# Editing a minibinder against the sigma factor SigF

The target was SigF, an ECF sigma factor of bacterial RNA polymerase, or possibly one domain of it. Its site was largely helical, with hydrophobic patches among many arginines and lysines. All structures and changes in binding described here came from prediction, not measurement.

Target sequence: MAVYSAEERLKTLFVAGLAGDASGYRSFLSELTRHLRGYLRKRIPQLHDDVEDLVQEILLAVHNARHTYRPDEPLTAWVHAIARYKLMDFFRTRARRESLHDPLDEHDDIFAESADEPTDAHRDIGKLLDHLPDKQRLSIVHVKLQGLSVAEASRLTGLSESAVKVSIHRGLKALATYVRRMA

Starting binder: QSIRERIRAVQRESGLDEILDAMDRFDDDDDDDDDDDDDDDDDDDGDEDWELYDELQDRFLVVLPRILAILR

In silico complex, binder last:
Amino acid sequence: MAVYSAEERLKTLFVAGLAGDASGYRSFLSELTRHLRGYLRKRIPQLHDDVEDLVQEILLAVHNARHTYRPDEPLTAWVHAIARYKLMDFFRTRARRESLHDPLDEHDDIFAESADEPTDAHRDIGKLLDHLPDKQRLSIVHVKLQGLSVAEASRLTGLSESAVKVSIHRGLKALATYVRRMA
Amino acid sequence: QSIRERIRAVQRESGLDEILDAMDRFDDDDDDDDDDDDDDDDDDDGDEDWELYDELQDRFLVVLPRILAILR
């Protein structure tokens, strides 16, 4: 049996919803909810209670940003970029609270970091990415942080699609090596 | 609660070592050569392979800020 891709189903419903089809938009949200649950369970398999809250946050972010979607781009790539951003922020916030063993805001360590600058996942990762060669850094930024397709990143960088994928791989491996030395 | 113990807890919870090992496996053919030409075809290929690799990359990117927050 042929399996329709999530991309085709979600894009059809989303585009119809943007054009005013309220029933299509409701179906889009229902289908996207199922998609996001699968996506998140694979990425946070030990945090089942948090999946539903993250789904709701991502759905809201998708809804609020819905008019920024470009129809010539894969919808799932755009949605996954939003989801990655929310996951990164979720883990940054969670690690900060767990590290301080008190979630209240009276602790000095929280104030010091917040006062220094509001940190989010993109800013923290951006500092590490500055150490990478430009090809690697730009490929990661375009595809993983900004949610562009590999084809769009290929046009922006002048690299082939294969070279974009290799550049992402090599850049993330360099970051992985850095993390292994820290751990 | 040493910093080392907190990092190890994150590693166990996230599966970081498994993620890093899987990323290294995708790297085995790319030894010490920047100019290998691996682009002989392929916007069609490896839907499942790329999706699995993309999933591993996402898991790494999700864990990374958590480690950085502990190390500050």

The 72-residue binder had three helices, with a long acidic loop before helix 3, which supplied most of the interface. Each mutant was made from, and compared with, the best design so far, the incumbent. Edited residues are always the binder's.

1. The first mutant had lysine in place of Gln11, which grazed target Ala183 from helix 1, and leucine in place of Asp30, which had no steady partner in helix 2. It ranked better and became the incumbent. In a shifted pose, Lys11 packed against target Ala183 and Leu30 against target His169. The added packing may have helped, but neither edit could be credited alone.

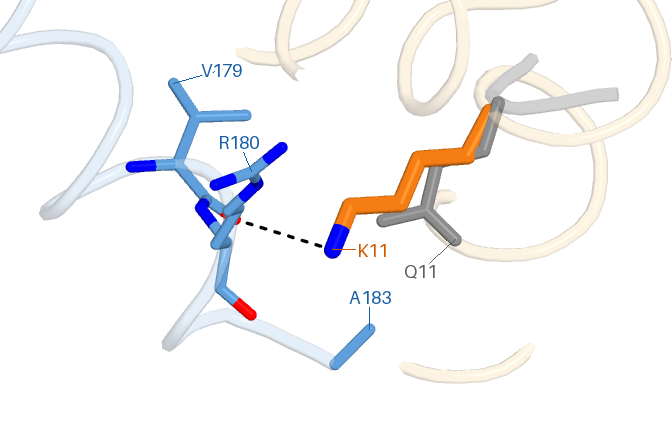
Lysine (orange) in place of Gln11 (gray), with target Val179, Arg180 and Ala183 in blue. In every panel, a dashed line is a polar contact in that particular model; the text goes by what most predictions agree on, which may be fewer bonds.

2. Proline went in place of Glu13, a helix 1 residue with no steady target contact in the incumbent. The edit was predicted to be harmful and was dropped. The mutant could not be placed reliably on the target, perhaps because proline, lacking a backbone amide hydrogen, disrupted the helix.

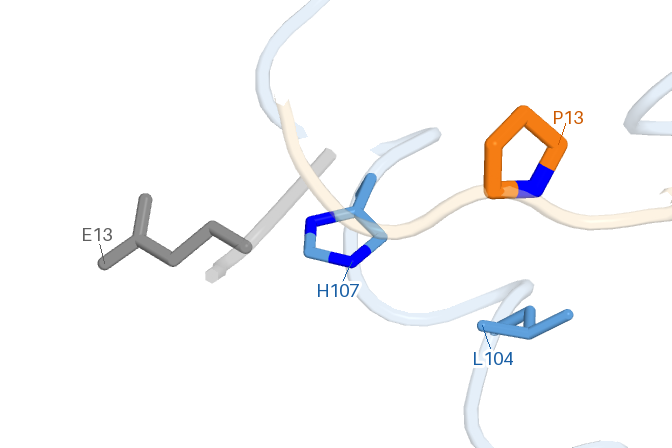
Proline in place of Glu13, overlaid on the earlier pose with target Leu104 and His107.

3. Proline in place of Asp38 altered a loop position with no lasting target contact. This mutant was superior by the score and took over as incumbent. Pro38 found no partner either, but the pose shifted: binder Asp58 and Leu61 now met target Met88, and binder Val62 met target Leu87. Any benefit was probably indirect, perhaps from a stiffer loop.

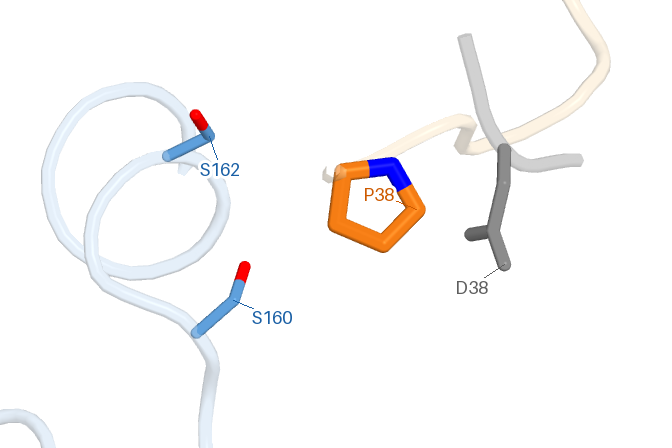
Proline in place of Asp38, with target Ser160 and Ser162.

4. Next came proline in place of Val62, which rested against target Leu87 and Phe91 from helix 3. Predicted affinity decreased sharply, and the incumbent stood. Pro62 held neither contact and the pose moved. The edit probably both removed hydrophobic packing and distorted the main interface helix.

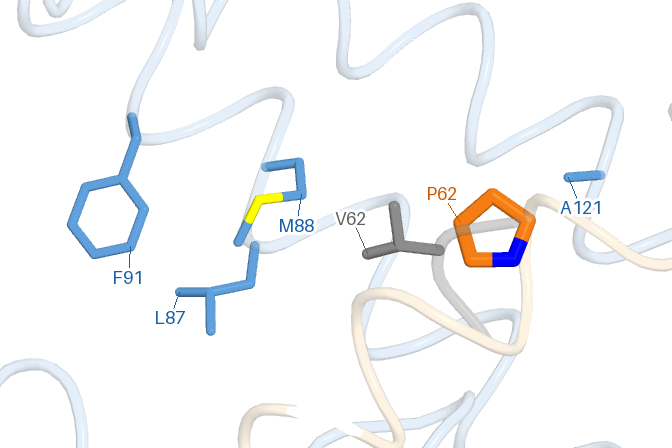
Proline in place of Val62, with target Leu87, Met88 and Phe91.

5. Glutamine was tried in place of Ser14, in helix 1, which brushed target Gln46. The mutant ranked far worse and was discarded. Gln14 had no steady partner, and in the altered pose binder Asp54 and Asp58 lost their salt bridges to target Arg84. The local contacts did not explain so large an effect.

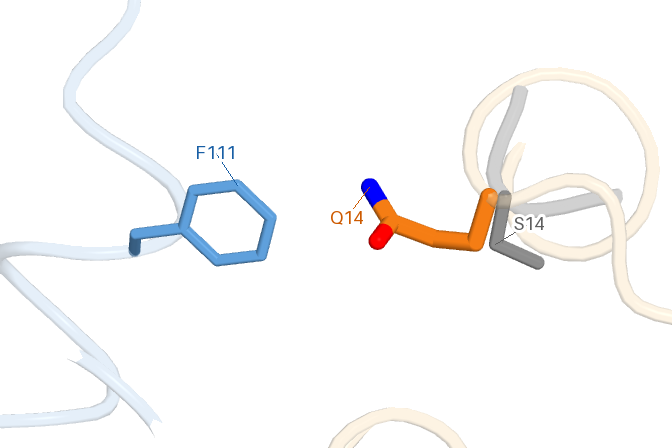
Glutamine in place of Ser14, with target Phe111.

6. This mutant combined leucine in place of Lys11, which lay against target Ala183, with tyrosine in place of Trp50, which leaned on target Lys165 from helix 3. It was inferior by the score and was not kept. Tyr50 retained Lys165, whereas Leu11 only skimmed the target's C-terminal end, and binder Asp21 and Asp24 lost their salt bridges to target Arg180 as the pose shifted. Either edit could have been responsible.

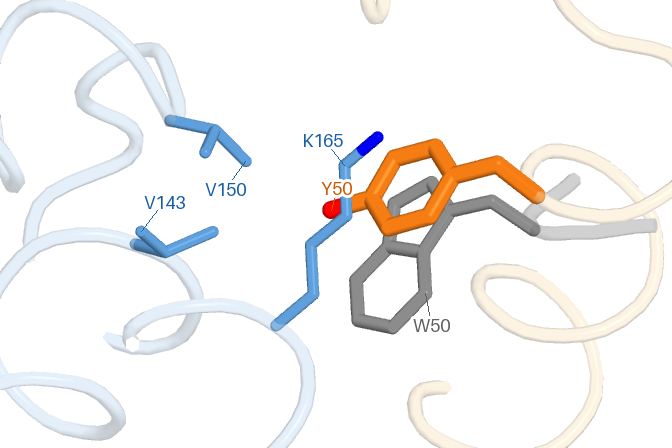
Tyrosine in place of Trp50, with target Val143, Val150 and Lys165.

7. Valine in place of Leu68 shortened a helix 3 side chain that touched target Asp124, Ile125 and Leu128. The edit was predicted to be deleterious, so leucine stayed. Val68 no longer reached Ile125, suggesting that this patch needed the longer side chain; valine also suits helices less well.

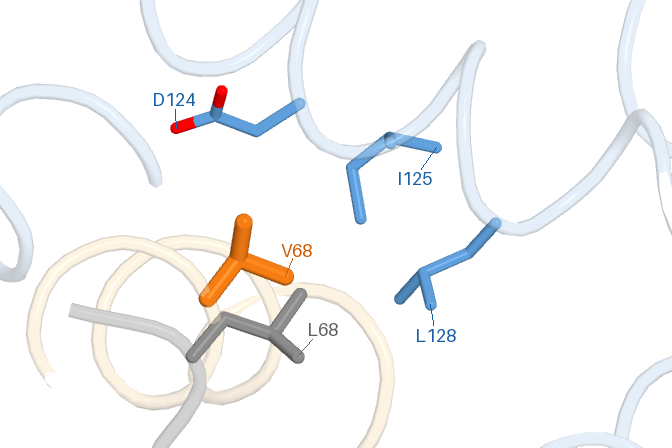
Valine in place of Leu68, with target Asp124, Ile125 and Leu128.

8. Lysine went in place of Ile7, in helix 1, which lightly touched target Met182. The mutant was far inferior by the score and was set aside. Lys7 packed against target Ala183, but the binder shifted, losing salt bridges to target Arg180 and Arg43. A hydrophobic residue here may have helped seat helix 1.

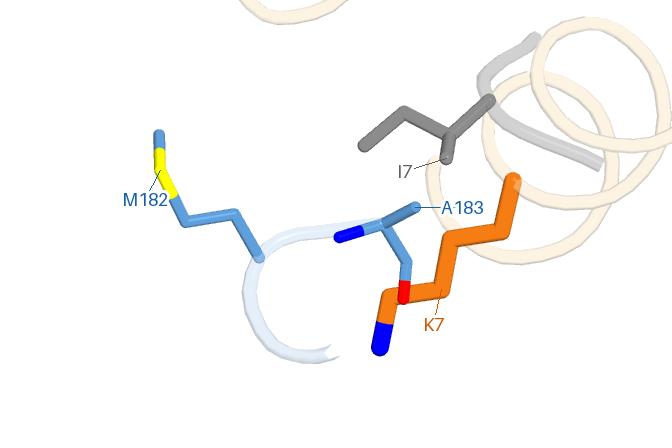
Lysine in place of Ile7, with target Met182 and Ala183.

9. Tryptophan was put in place of Pro65, which sat within helix 3 against target Ile125. Predicted affinity increased, making this mutant the incumbent. Trp65 kept Ile125 and also reached target Phe91 and Arg92. The broad indole ring probably covered surface that proline could not, and removing a proline may also have steadied the helix.

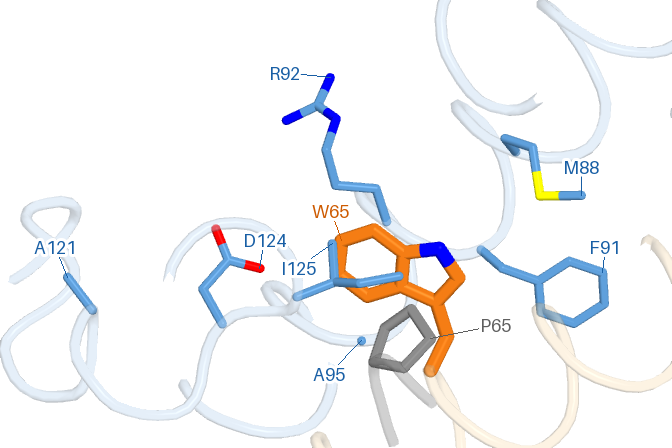
Tryptophan in place of Pro65, with target residues including Phe91, Arg92 and Ile125.

10. Arginine in place of Ala9 changed a helix 1 position with no steady target partner. The edit was predicted to be neutral and was not adopted. Arg9 made no lasting contact either, presumably lying clear of the interface.

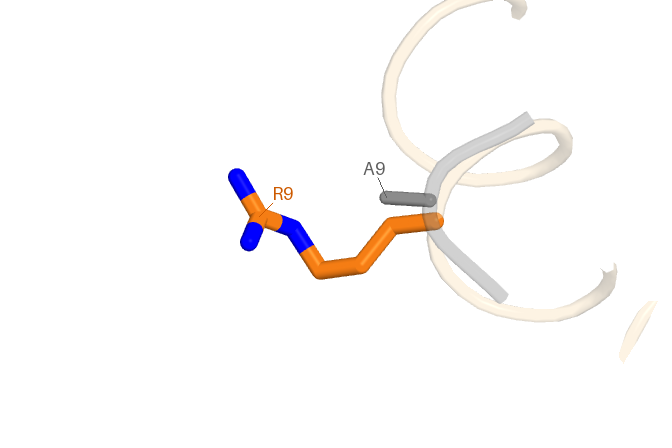
Arginine in place of Ala9, with no target residue near enough to draw.

11. Glycine in place of Asp27 came with tyrosine in place of Trp50. Asp27, in helix 2, hydrogen-bonded to target His169 and paired with target Lys173, while Trp50 now touched target Val150, Lys165 and Ile168. The mutant ranked about the same, leaving the incumbent unchanged. Gly27 hardly reached His169 and Tyr50 kept only Lys165, though a regained salt bridge from binder Asp21 to target Arg180 may have compensated.

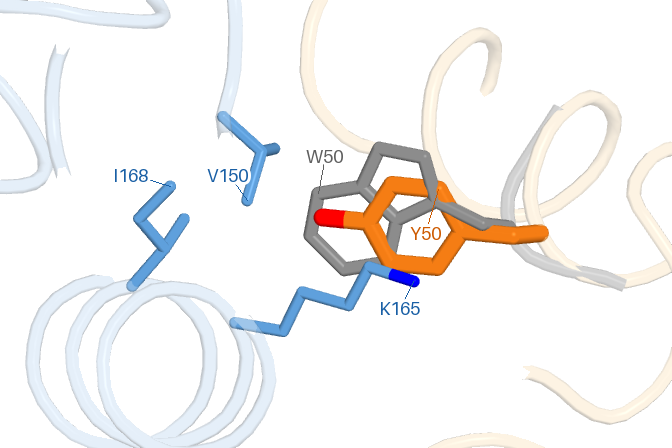
Tyrosine in place of Trp50 in the double mutant, with target Val150, Lys165 and Ile168.

12. Tyrosine in place of Trp50 was then tried alone, at the same target patch of Val150, Lys165 and Ile168. It was predicted to be harmless but no gain, so tryptophan remained. The smaller ring touched only Lys165, which apparently sufficed. This pointed to Leu11 as the liability in mutant 6, although the incumbent had since changed.

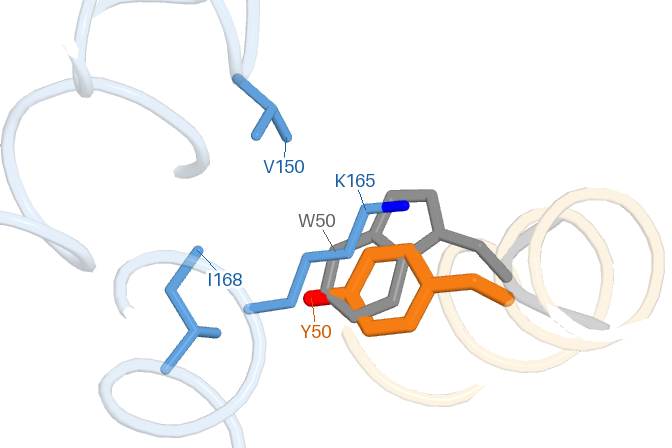
Tyrosine alone in place of Trp50, with target Val150, Lys165 and Ile168.

13. Methionine went in place of Phe26, in helix 2, which grazed target His169. Predicted affinity was essentially unchanged, and the incumbent held. Met26 settled against His169 while binder Tyr53 lost its hold on that histidine, so the gain and loss may have cancelled.

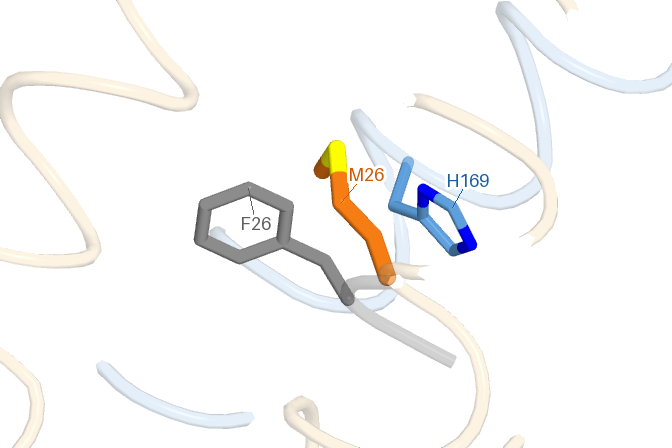
Methionine in place of Phe26, with target His169.

14. Histidine in place of Leu71 changed the end of helix 3, where leucine lay against target Met182. The mutant ranked about level and was not carried forward. His71 made the same contact, suggesting that this edge tolerated a more polar side chain.

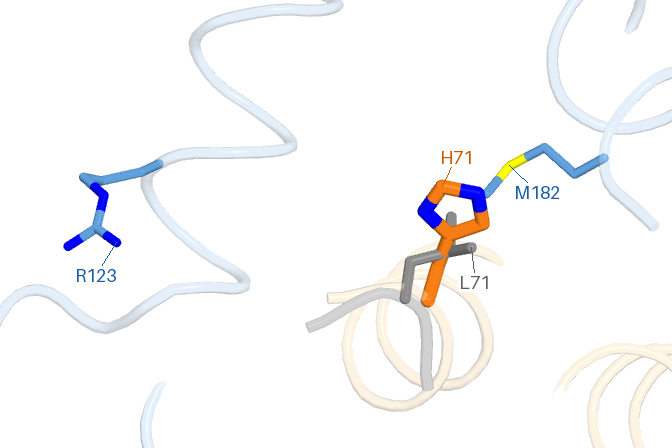
Histidine in place of Leu71, with target Arg123 and Met182.

15. This mutant had isoleucine in place of Leu30, which contacted target His169, and histidine in place of Arg59, which lay along target Lys42 and Arg43 from helix 3. It ranked far worse and was dropped. In a shifted pose, Ile30 kept His169 and added target Val166, but His59 made only glancing contacts, and binder Asp54 lost target Arg84. Losing arginine's long side chain was a plausible cause, though neither edit was isolated.

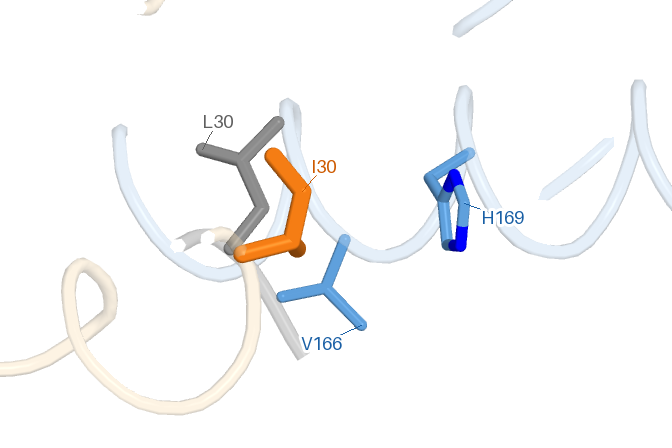
Isoleucine in place of Leu30, with target Val166 and His169.

16. Asparagine was tried in place of Met23, which packed against target Leu172 from helix 2. Predicted affinity decreased, so methionine was retained. Asn23 lost Leu172 and merely brushed target His169; it was probably too short and polar for this hydrophobic spot.

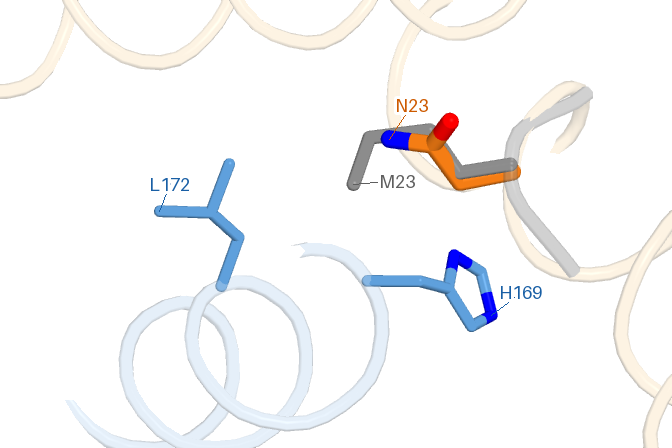
Asparagine in place of Met23, with target His169 and Leu172.

17. Tyrosine in place of Asp33, a loop residue skimming target Arg170, accompanied phenylalanine in place of Glu55, which lay against target Lys42 and Arg43 from helix 3 and formed a salt bridge with the lysine. Together they were predicted to be neutral, and neither was kept. Tyr33 had no steady partner, while Phe55 still touched both basic residues, hinting that packing could substitute for charge there.

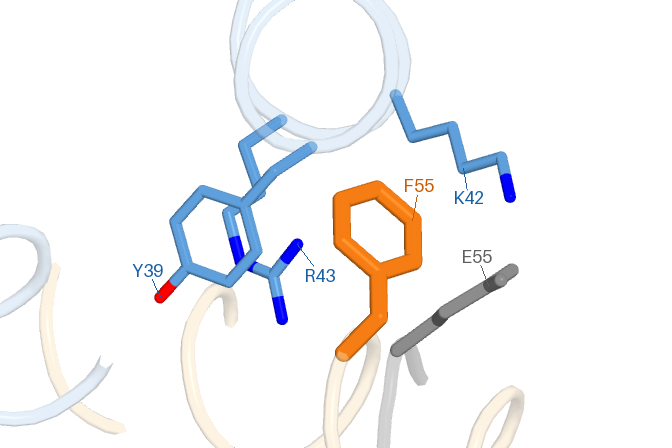
Phenylalanine in place of Glu55, with target Tyr39, Lys42 and Arg43.

18. Glutamate went in place of Ile7, which in this incumbent rested against target Ala183. The edit was predicted to be strongly deleterious and was rejected. Glu7 only grazed target Met182 and Ala183, and binder Lys11 lost its hydrogen bond to the Met182 backbone. Since lysine had also fared badly, this position probably needed hydrophobicity rather than either charge.

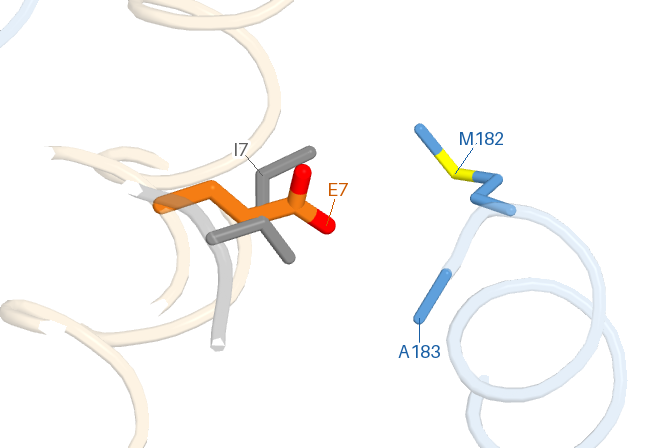
Glutamate in place of Ile7, with target Met182 and Ala183.

The overall best was mutant 9, carrying Lys11, Leu30, Pro38 and Trp65. It ranked far better than the starting design, and its interface was modelled with confidence.

Final binder: QSIRERIRAVKRESGLDEILDAMDRFDDDLDDDDDDDPDDDDDDDGDEDWELYDELQDRFLVVLWRILAILR

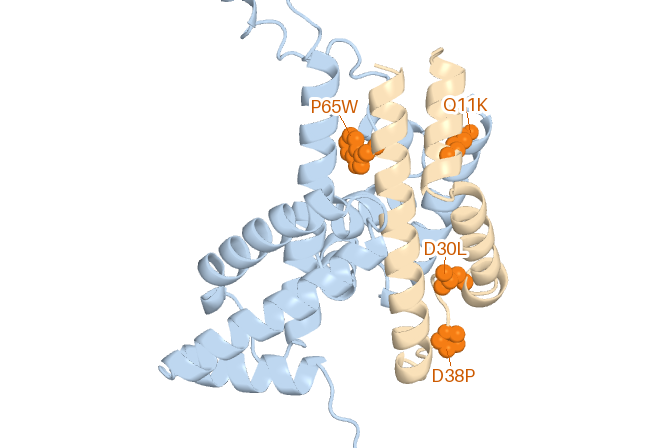
The final complex, with the target pale blue, the binder pale orange and the side chains changed from the start as orange spheres.

The predictions favored an unbroken helix 3 with a substantial hydrophobic face. Binder Phe60, Leu61, Val62, Leu64, Trp65 and Leu68 covered target patches around Phe91, Ile125 and Leu172, with a large aromatic preferred over proline at 65 and leucine over valine at 68. Beside them, acidic Asp54 and Asp58 paired with target Arg43, Arg84 and Lys144, although neither aspartate was edited. Helix 2 contributed a long nonpolar side chain at 23 for target Leu172 and an acid at 24 for target Lys173 and Arg180. Binder Lys11 and Leu30 were favored as a pair, and proline suited loop position 38.

The predictions argued against proline at helical binder positions 13 and 62, either charge at 7, glutamine at 14, a short polar residue at 23, and the combination of Ile30 with His59. Binder positions 9, 26, 50 and 71 accepted the replacements tried, without predicted gain.